# Editing a helical minibinder against an N-acetyltransferase domain

The surface covered by the binder lay on an N-acetyltransferase domain-containing protein from Actinomycetes. It combined hydrophobic side chains, a stretch of small residues with accessible backbone, several acidic groups and the N-terminus of the chain, which may represent just one domain of the protein.

Target sequence: MFSLTYSDGHLLSTDPARIDLDLVHHWLSTDAYWALGRDRETTERSFAGSLPFGIYRPEDGRQVAVARVVTDGATFAWLCDVYVDRAARGRGLGGWLAGAVRDHLDELGVRRILLCTNDAHQVYAGVGFTPLDAPQRWMQLDRRPAVTPITGKEQSSTTPLTVEA

Starting binder, 69 residues: SYYKVAMAENHLRFILLYIIAFARKLKKSGDEEEKEKIRKRLKELFEEYAEVAKELEKLEKEAREEEKQ

Predicted starting complex, target first:
């Protein structure tokens, strides 16, 4: 698979065996606005069908970030479930993660990457993402149950790298 | 378990996508230094495929035994 080392020693890897799925499920189901309350089976199934990216800190190898890429390896990719642990934010890891996803997909020949985000537009713009040229040409059929906001939870001004699945 | 089997199957799927992509790059390359780097990477990908395929067989056996318990 693929790996890189960041300037401060963090490891980025696409090795699925390195993913701490218990930790990732906790992050997504409890702290990711688009995935609040996601059940464990959904987390497992989604990762079993996707190319995972993890970031691991140098001191003990603990996972500090995740991204999930849905792709056929040929025509496009959907970048989703991007999360950086709150304690690891402010270090440029999110921009590094997004750039590594872009570069790795380009290596595969996948040059069309889509994502949806409420609050991280500047991070993704920094690695070349733009708003859709013609958003009215895009349609959805959304039959997901409505997600009830968790009472008392507020979005931090320190925005995690978040994209909806 | 089902999750571990599915993850290994998906891992094999991505190794195959990488092999196809690098085989195409090798075919198109006109630079012998680049070709040799691609051949080395393809060898590593084939070795990884064999390792994960062996692990998948082990995981499938374990999942069947867990279902009997």
């Amino acid at each position: 698979m693929f790996s890189l080392t960041y300037s401060d020693g963090h490891l980025l890897s696409t090795d699925p065996a390195r993913i701490d799925l218990d930790l990732v499920h906790h992050w997504l189901s409890t702290d990711a606005y688009w995935a609040l309350g996601r059940d464990r089976e959904t987390t497992e199934r989604s990762f079993a069908g996707s190319l995972p990216f993890g970031i691991y800190r140098p001191e003990d190898g603990r996972q500090v970030a995740v991204a999930r890429v849905v792709t056929d390896g040929a025509t496009f990719a959907w970048l989703c479930d991007v999360y950086v642990d709150r304690a690891a934010r402010g270090r440029g890891l999110g921009g590094w993660l997004a750039g590594a996803v872009r570069d790795h997909l380009d290596e595969l020949g996948v040059r069309r990457i889509l994502l949806c985000t409420n609050d991280a537009h500047q991070v993704y713009a920094g690695v070349g993402f733009t708003p859709l040229d013609a958003p009215q040409r895009w349609m959805q059929l959304d039959r997901r149950p409505a997600v009830t906001p968790i009472t008392g939870k507020e979005q931090s001004s320190t925005t995690p790298l978040t994209v909806e699945a | 378990s089902y999750y571990k089997v599915a993850m290994a199957e998906n891992h094999l799927r991505f190794i195959l996508l990488y092999i196809i992509a690098f085989a195409r790059k090798l075919k198109k390359s006109g630079d012998e230094e680049e070709k040799e780097k691609i051949r080395k990477r393809l060898k590593e990908l084939f070795e990884e495929y064999a390792e994960v395929a062996k692990e998948l067989e082990k995981l499938e056996k374990e999942a069947r035994e867990e279902e009997k318990q």

The binder met this surface mainly through helix 1, which ran from target L21 and E44, past A48 to L51, to H104, E107 and L108. Helix 2 reached target M1. Each step edited the parent, meaning the best binder so far. Nothing was measured: all structures and effects on binding were computed.

## Step 1: N10Y/L17I

Binder N10 hydrogen-bonded to the backbone of target A48 and S50, while L17 only grazed target D72, G73 and L108. Replacing both was strongly disfavored by the calculation, and the parent was kept. No reliable bound structure emerged. Tyrosine may have been too bulky for a site so close to the target backbone, although the two edits were not separated.

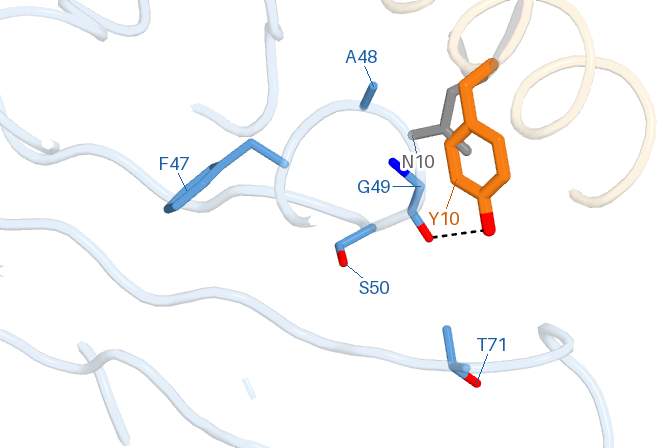
N10Y, with the old side chain in gray, the new one in orange and target F47 to S50 and T71 in blue. Here and below, any dashes link polar atoms that lie close in one sampled model; the text counts only contacts that most of the models share.

## Step 2: R13V/F14G

In the parent, R13 bonded to the backbone of target G49, and F14 lay against target S50, L51 and T71. The pair of edits brought a large predicted loss and was dropped. The binder could not be placed with confidence. Glycine removed the ring, and both new residues are poorer helix formers, so packing and helix stability may have suffered together.

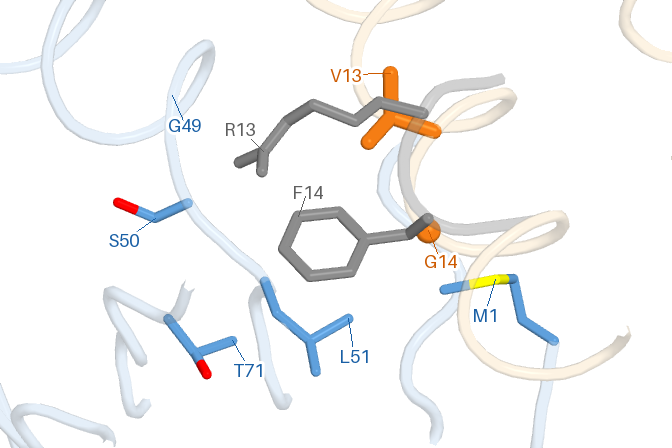
R13V/F14G beside target M1, G49, S50, L51 and T71.

## Step 3: M7Y/N10Y

Tyrosines replaced binder M7, which rested on target F47 and A48, and the backbone-binding N10 one turn away. The predicted effect was strongly negative, leaving the parent in place. Again the binding mode was uncertain. Sharing N10Y with step 1 made that edit the natural suspect, without clearing M7Y.

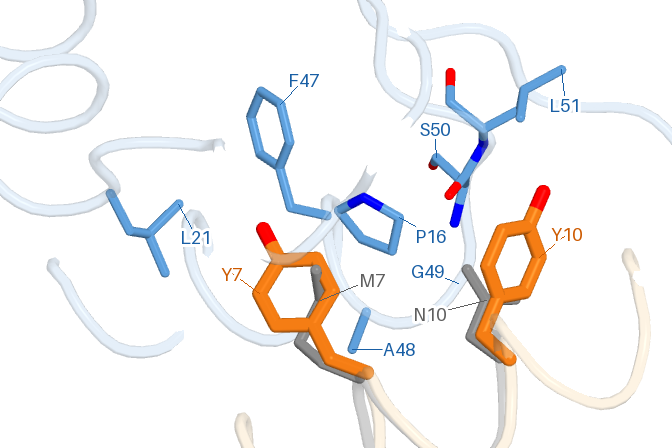
M7Y/N10Y near target P16, L21 and F47 to L51.

## Step 4: A6G/E48L

Binder A6 brushed target A48, and binder E48, on helix 2, hydrogen-bonded to the backbone of target M1. The combination was computed to be unfavorable and was discarded. Leucine touched M1 without that bond, binder N10 lost its bond to target A48, and binder Y18 left M1. Glycine made the same marginal contact as alanine, but may have loosened helix 1.

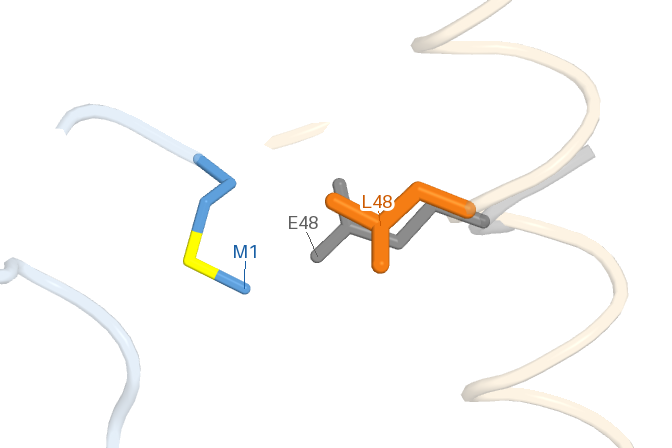
E48L next to target M1.

## Step 5: H11Y/Y18F

Binder H11 sat against target M1 and P16; Y18 touched target M1, H104 and L108 and hydrogen-bonded to H104. The edited design was predicted to bind better and became the parent. Y11 kept the histidine's contacts, added target D15 and bonded to the M1 backbone. F18 gave up the hydrogen bond but reached target E107, while binder F14 gained M1. Broader aromatic packing probably helped, though neither edit could be credited alone.

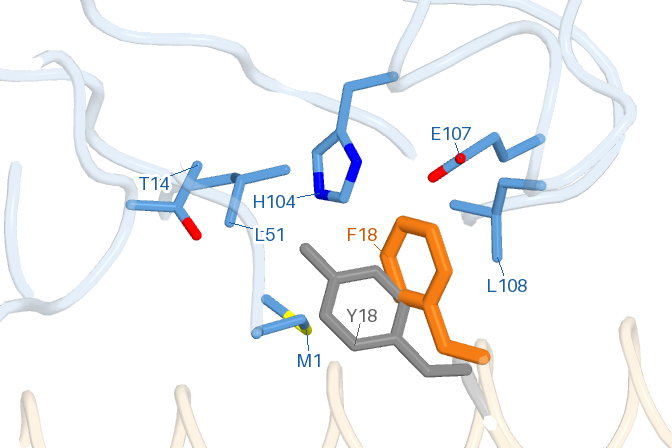
Y18F among target M1, T14, L51, H104, E107 and L108.

## Step 6: Y3K/Y11V

Binder Y3 contacted target L21 and E44 and bonded to R40, while Y11 covered target M1, D15 and P16. Exchanging both rings gave a large predicted loss, so the parent stood. K3 formed a salt bridge with E44 but left L21, and V11 reached only P16. Binder F14, F18 and R41 also lost M1, suggesting that one ion pair could not replace the packing around the target's N-terminus.

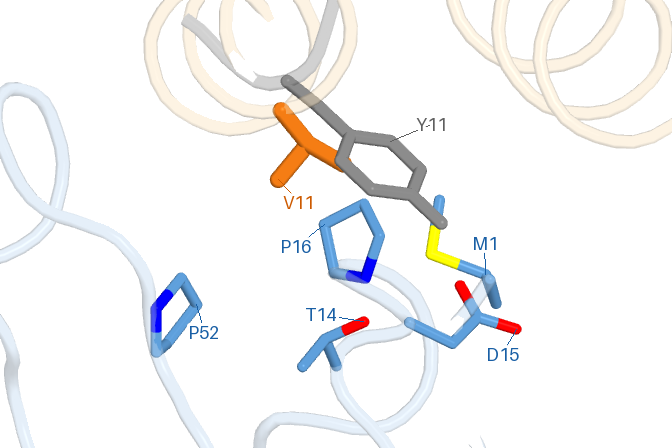
Y11V with target M1, T14, D15, P16 and P52.

## Step 7: F18Q

Glutamine replaced binder F18, whose ring touched target M1, H104, E107 and L108. This single edit was disfavored by the calculation and was not retained. Q18 kept only L108, binder A21 lost that same leucine, and binder Y11 switched its hydrogen bond from target M1 to T14. A flexible amide apparently covered this patch less well than a flat, nonpolar ring.

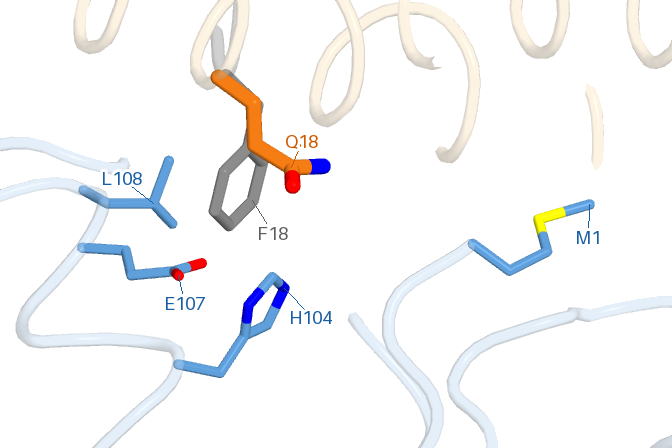
F18Q facing target M1, H104, E107 and L108.

## Step 8: Y11L/L17K

The parent's Y11 both packed against and bonded to target M1, whereas L17 lay at the fringe of target D72, G73 and L108. The variant was predicted to bind much worse and was set aside. K17 found the D72 backbone, but L11, though still on target M1 and P16, lost D15 and the hydrogen bond. As in step 6, an aliphatic residue may have been a poor substitute for tyrosine.

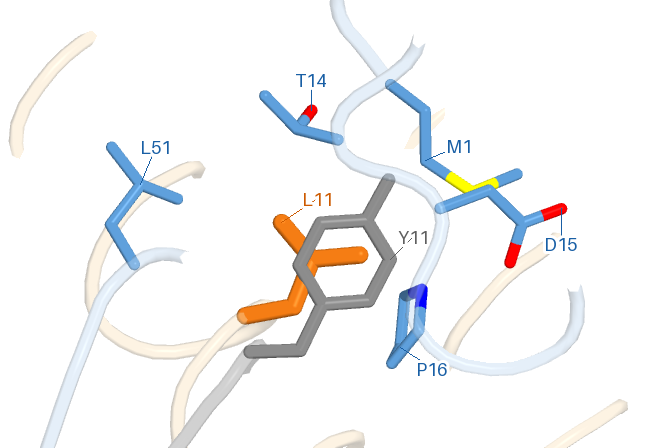
Y11L beside target M1, T14, D15, P16 and L51.

## Step 9: Y3M/E48L

These edits replaced binder Y3, which met target L21, R40 and E44, and binder E48, which held target M1. Predicted binding was essentially unchanged, and the parent remained. M3 touched only E44 and L48 stayed on M1, while binder M7 shifted from target F47 to L21. The hydrogen bonds from both old side chains thus seemed dispensable, hinting that A6G had mattered in step 4.

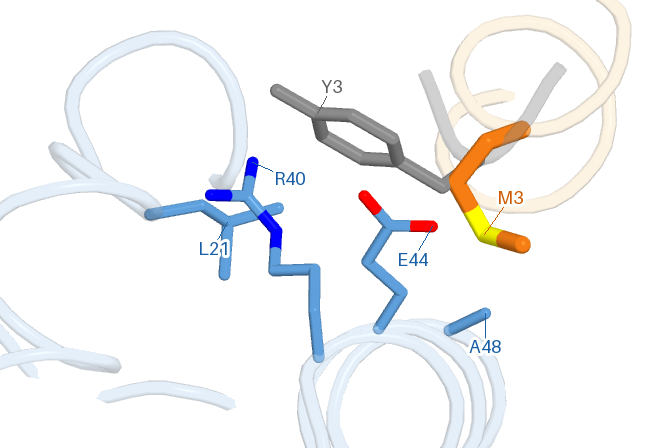
Y3M near target L21, R40, E44 and A48.

## Step 10: K25R

Binder K25 donated a hydrogen bond to the backbone of target E107. Arginine was computed to be about neutral and was not adopted. It bonded to the backbones of target D106 and E107 and leaned on E107, but also approached target R111. Repulsion between the two arginines may have offset the extra contacts.

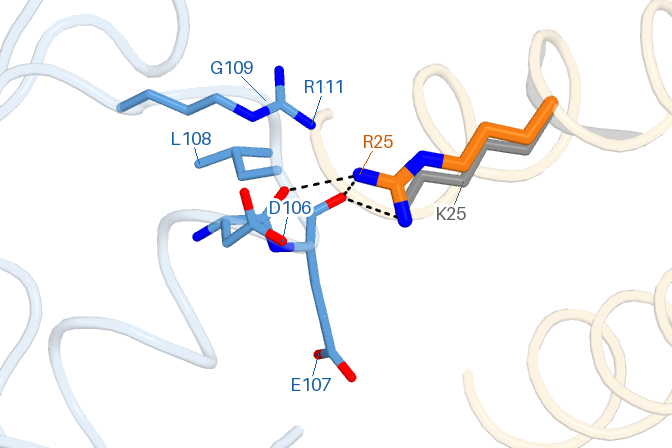
K25R alongside target D106 to G109 and R111.

## Step 11: F14Y/F18P

Binder F14 lay on target M1, L51 and T71, and F18 spanned target M1, H104, E107 and L108. The predicted effect of editing both was strongly negative, and both phenylalanines stayed. No dependable complex was obtained. Proline lacks the backbone NH that a helix needs and probably distorted helix 1, so little could be learned about Y14.

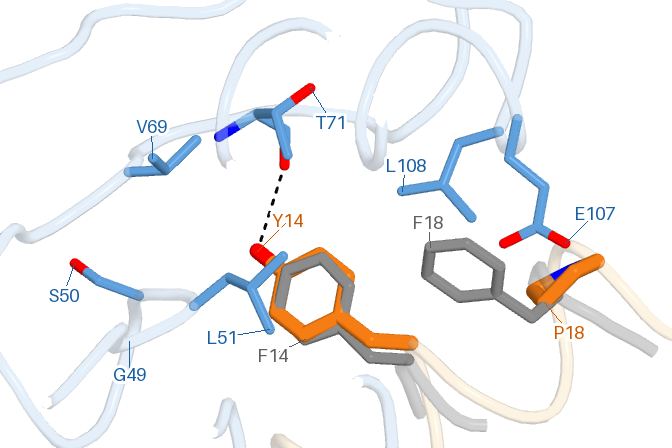
F14Y/F18P with target G49 to L51, V69, T71, E107 and L108.

## Step 12: N10R/L17F

Larger residues replaced binder N10, bonded to the backbone of target A48 and S50, and the lightly engaged L17. A large predicted loss followed, and the parent was kept. F17 now packed against target D72, G73 and L108, and R10 bonded instead to the backbone of target G49 and T71. However, binder M7 lost target A48 and binder F14 lost target M1, so the added bulk may have displaced the helix.

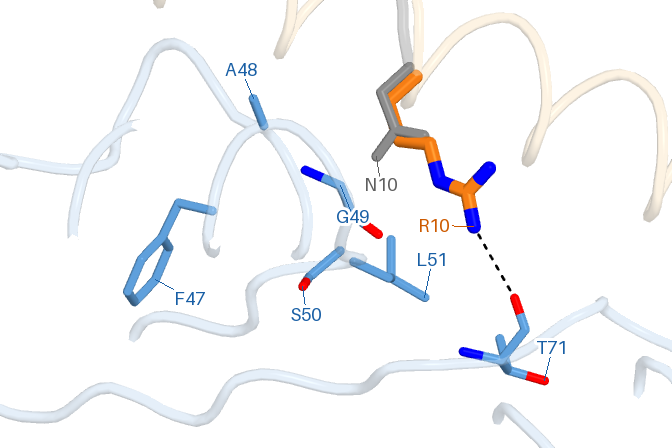
N10R beside target F47 to L51 and T71.

## Step 13: F18W/E48K

Binder F18 and E48 both touched target M1, with F18 also covering target H104, E107 and L108. The calculation showed no clear preference, so neither edit was carried forward. W18 lay on target L51, H104 and L108, while K48 met target F2 and formed a salt bridge with D15. These contacts may have balanced the loss of several to M1.

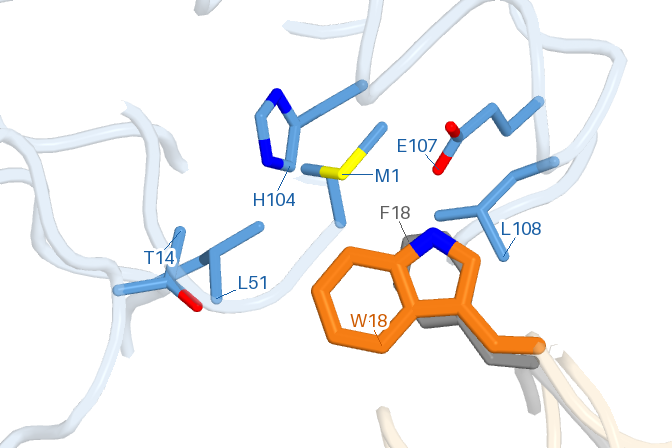
F18W among target M1, T14, L51, H104, E107 and L108.

## Step 14: E55R

Binder E55, on helix 2, had no persistent contact with the target. Reversing its charge was computed to be favorable, and R55 joined the parent. The arginine formed a salt bridge with target D15 and rested against A17. The gain belonged to this edit alone, most likely because a long, positive side chain could reach and complement the aspartate.

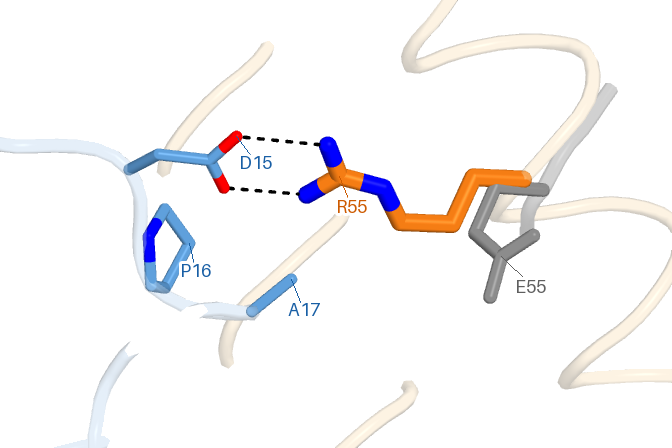
E55R near target D15, P16 and A17.

## Step 15: M7A/E48D

Binder M7 touched target P16, F47 and A48; binder E48 held target M1 but lay close to the like-charged target D15. Shortening both gave a predicted gain and a new parent. A7 made only glancing contact, yet binder Y3 now reached F47 and A48, and binder N10 gained a bond to the A48 backbone. D48 still held M1 without the close approach to D15. Closer seating of helix 1, reduced repulsion, or both could explain the result.

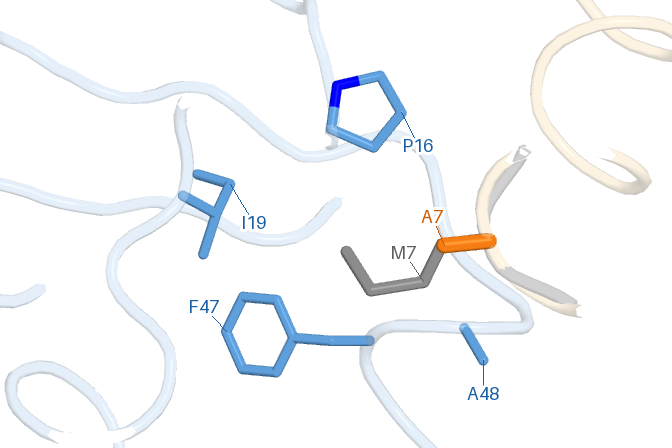
M7A facing target P16, I19, F47 and A48.

## Step 16: F18N

In this parent, F18 covered target H104, E107 and L108. The asparagine variant was predicted to bind much worse and was rejected. N18 retained only L108, with no other contacts changing. As with glutamine, the likely cost was the loss of a broad nonpolar face.

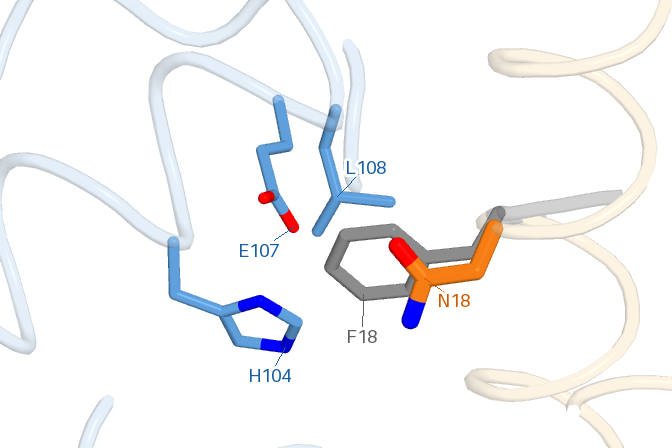
F18N with target H104, E107 and L108.

## Step 17: V52L/R55I

Binder V52 touched target M1, and R55 engaged target D15 and A17. The two edits were strongly disfavored by the calculation, leaving the parent unchanged. L52 still met M1, but I55 had no lasting partner, and binder D48 and E51 lost their packing on M1. Removal of the salt bridge probably contributed, consistent with step 14, and leucine may also have crowded its neighbors.

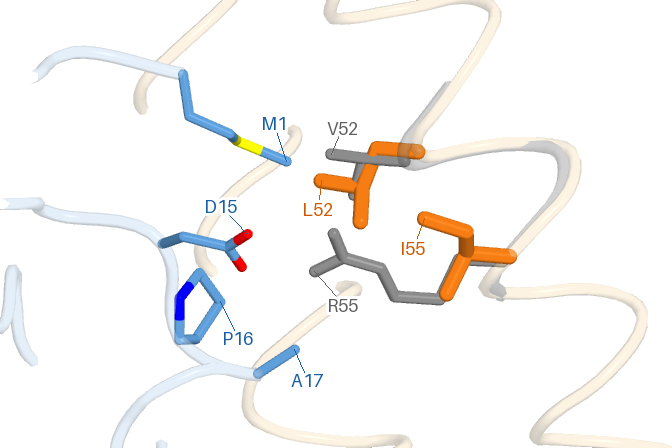
V52L/R55I beside target M1, D15, P16 and A17.

## Step 18: N10M/F18I

Binder N10 bridged the backbone of target A48 and S50, while F18 lay across target H104, E107 and L108. Their replacement was computed to be highly unfavorable and was not kept. M10 touched target G49 without either hydrogen bond, and I18 lost E107. Both losses plausibly counted, though their shares could not be resolved.

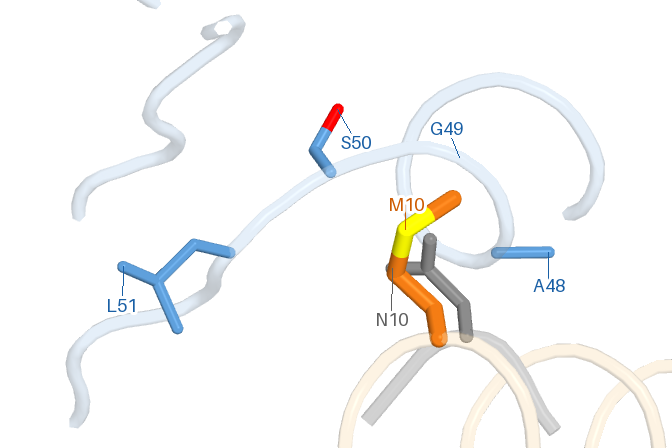
N10M next to target A48, G49, S50 and L51.

## The final design

The best design came from step 15 and carried M7A/H11Y/Y18F/E48D/E55R. It was predicted to bind much better than the start, with a confidently modelled interface.

Final sequence: SYYKVAAAENYLRFILLFIIAFARKLKKSGDEEEKEKIRKRLKELFEDYAEVAKRLEKLEKEAREEEKQ

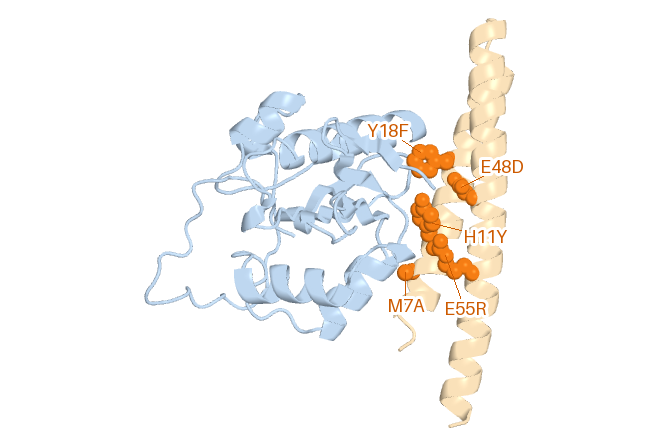
The final complex, with the target in pale blue, the binder in pale orange and the side chains that differ from the start as orange spheres.

## What this target wants from a binder

The predictions favored a row of aromatic side chains on helix 1: Y11 on target M1, T14 to P16 and L51, F14 on target S50, L51 and T71, and F18 on target H104, E107 and L108. The evidence was clearest at position 18, where either amide alone was disfavored and tryptophan was tolerated in a paired edit. Beside this row, the short, polar N10 suited the backbone of target A48 and S50. Every replacement came with a large predicted loss, though always alongside another edit.

On helix 2, the predictions favored arginine at 55 opposite target D15, and aspartate at 48 on target M1 when combined with alanine at 7 on helix 1. Binder positions 3 and 25 allowed some variation.

The calculations argued against proline or glycine within helix 1, larger residues at 10, and loss of the rings at 11, 14 or 18. New contacts at the edge, such as those from position 17, did not rescue predicted binding when these central positions were disturbed.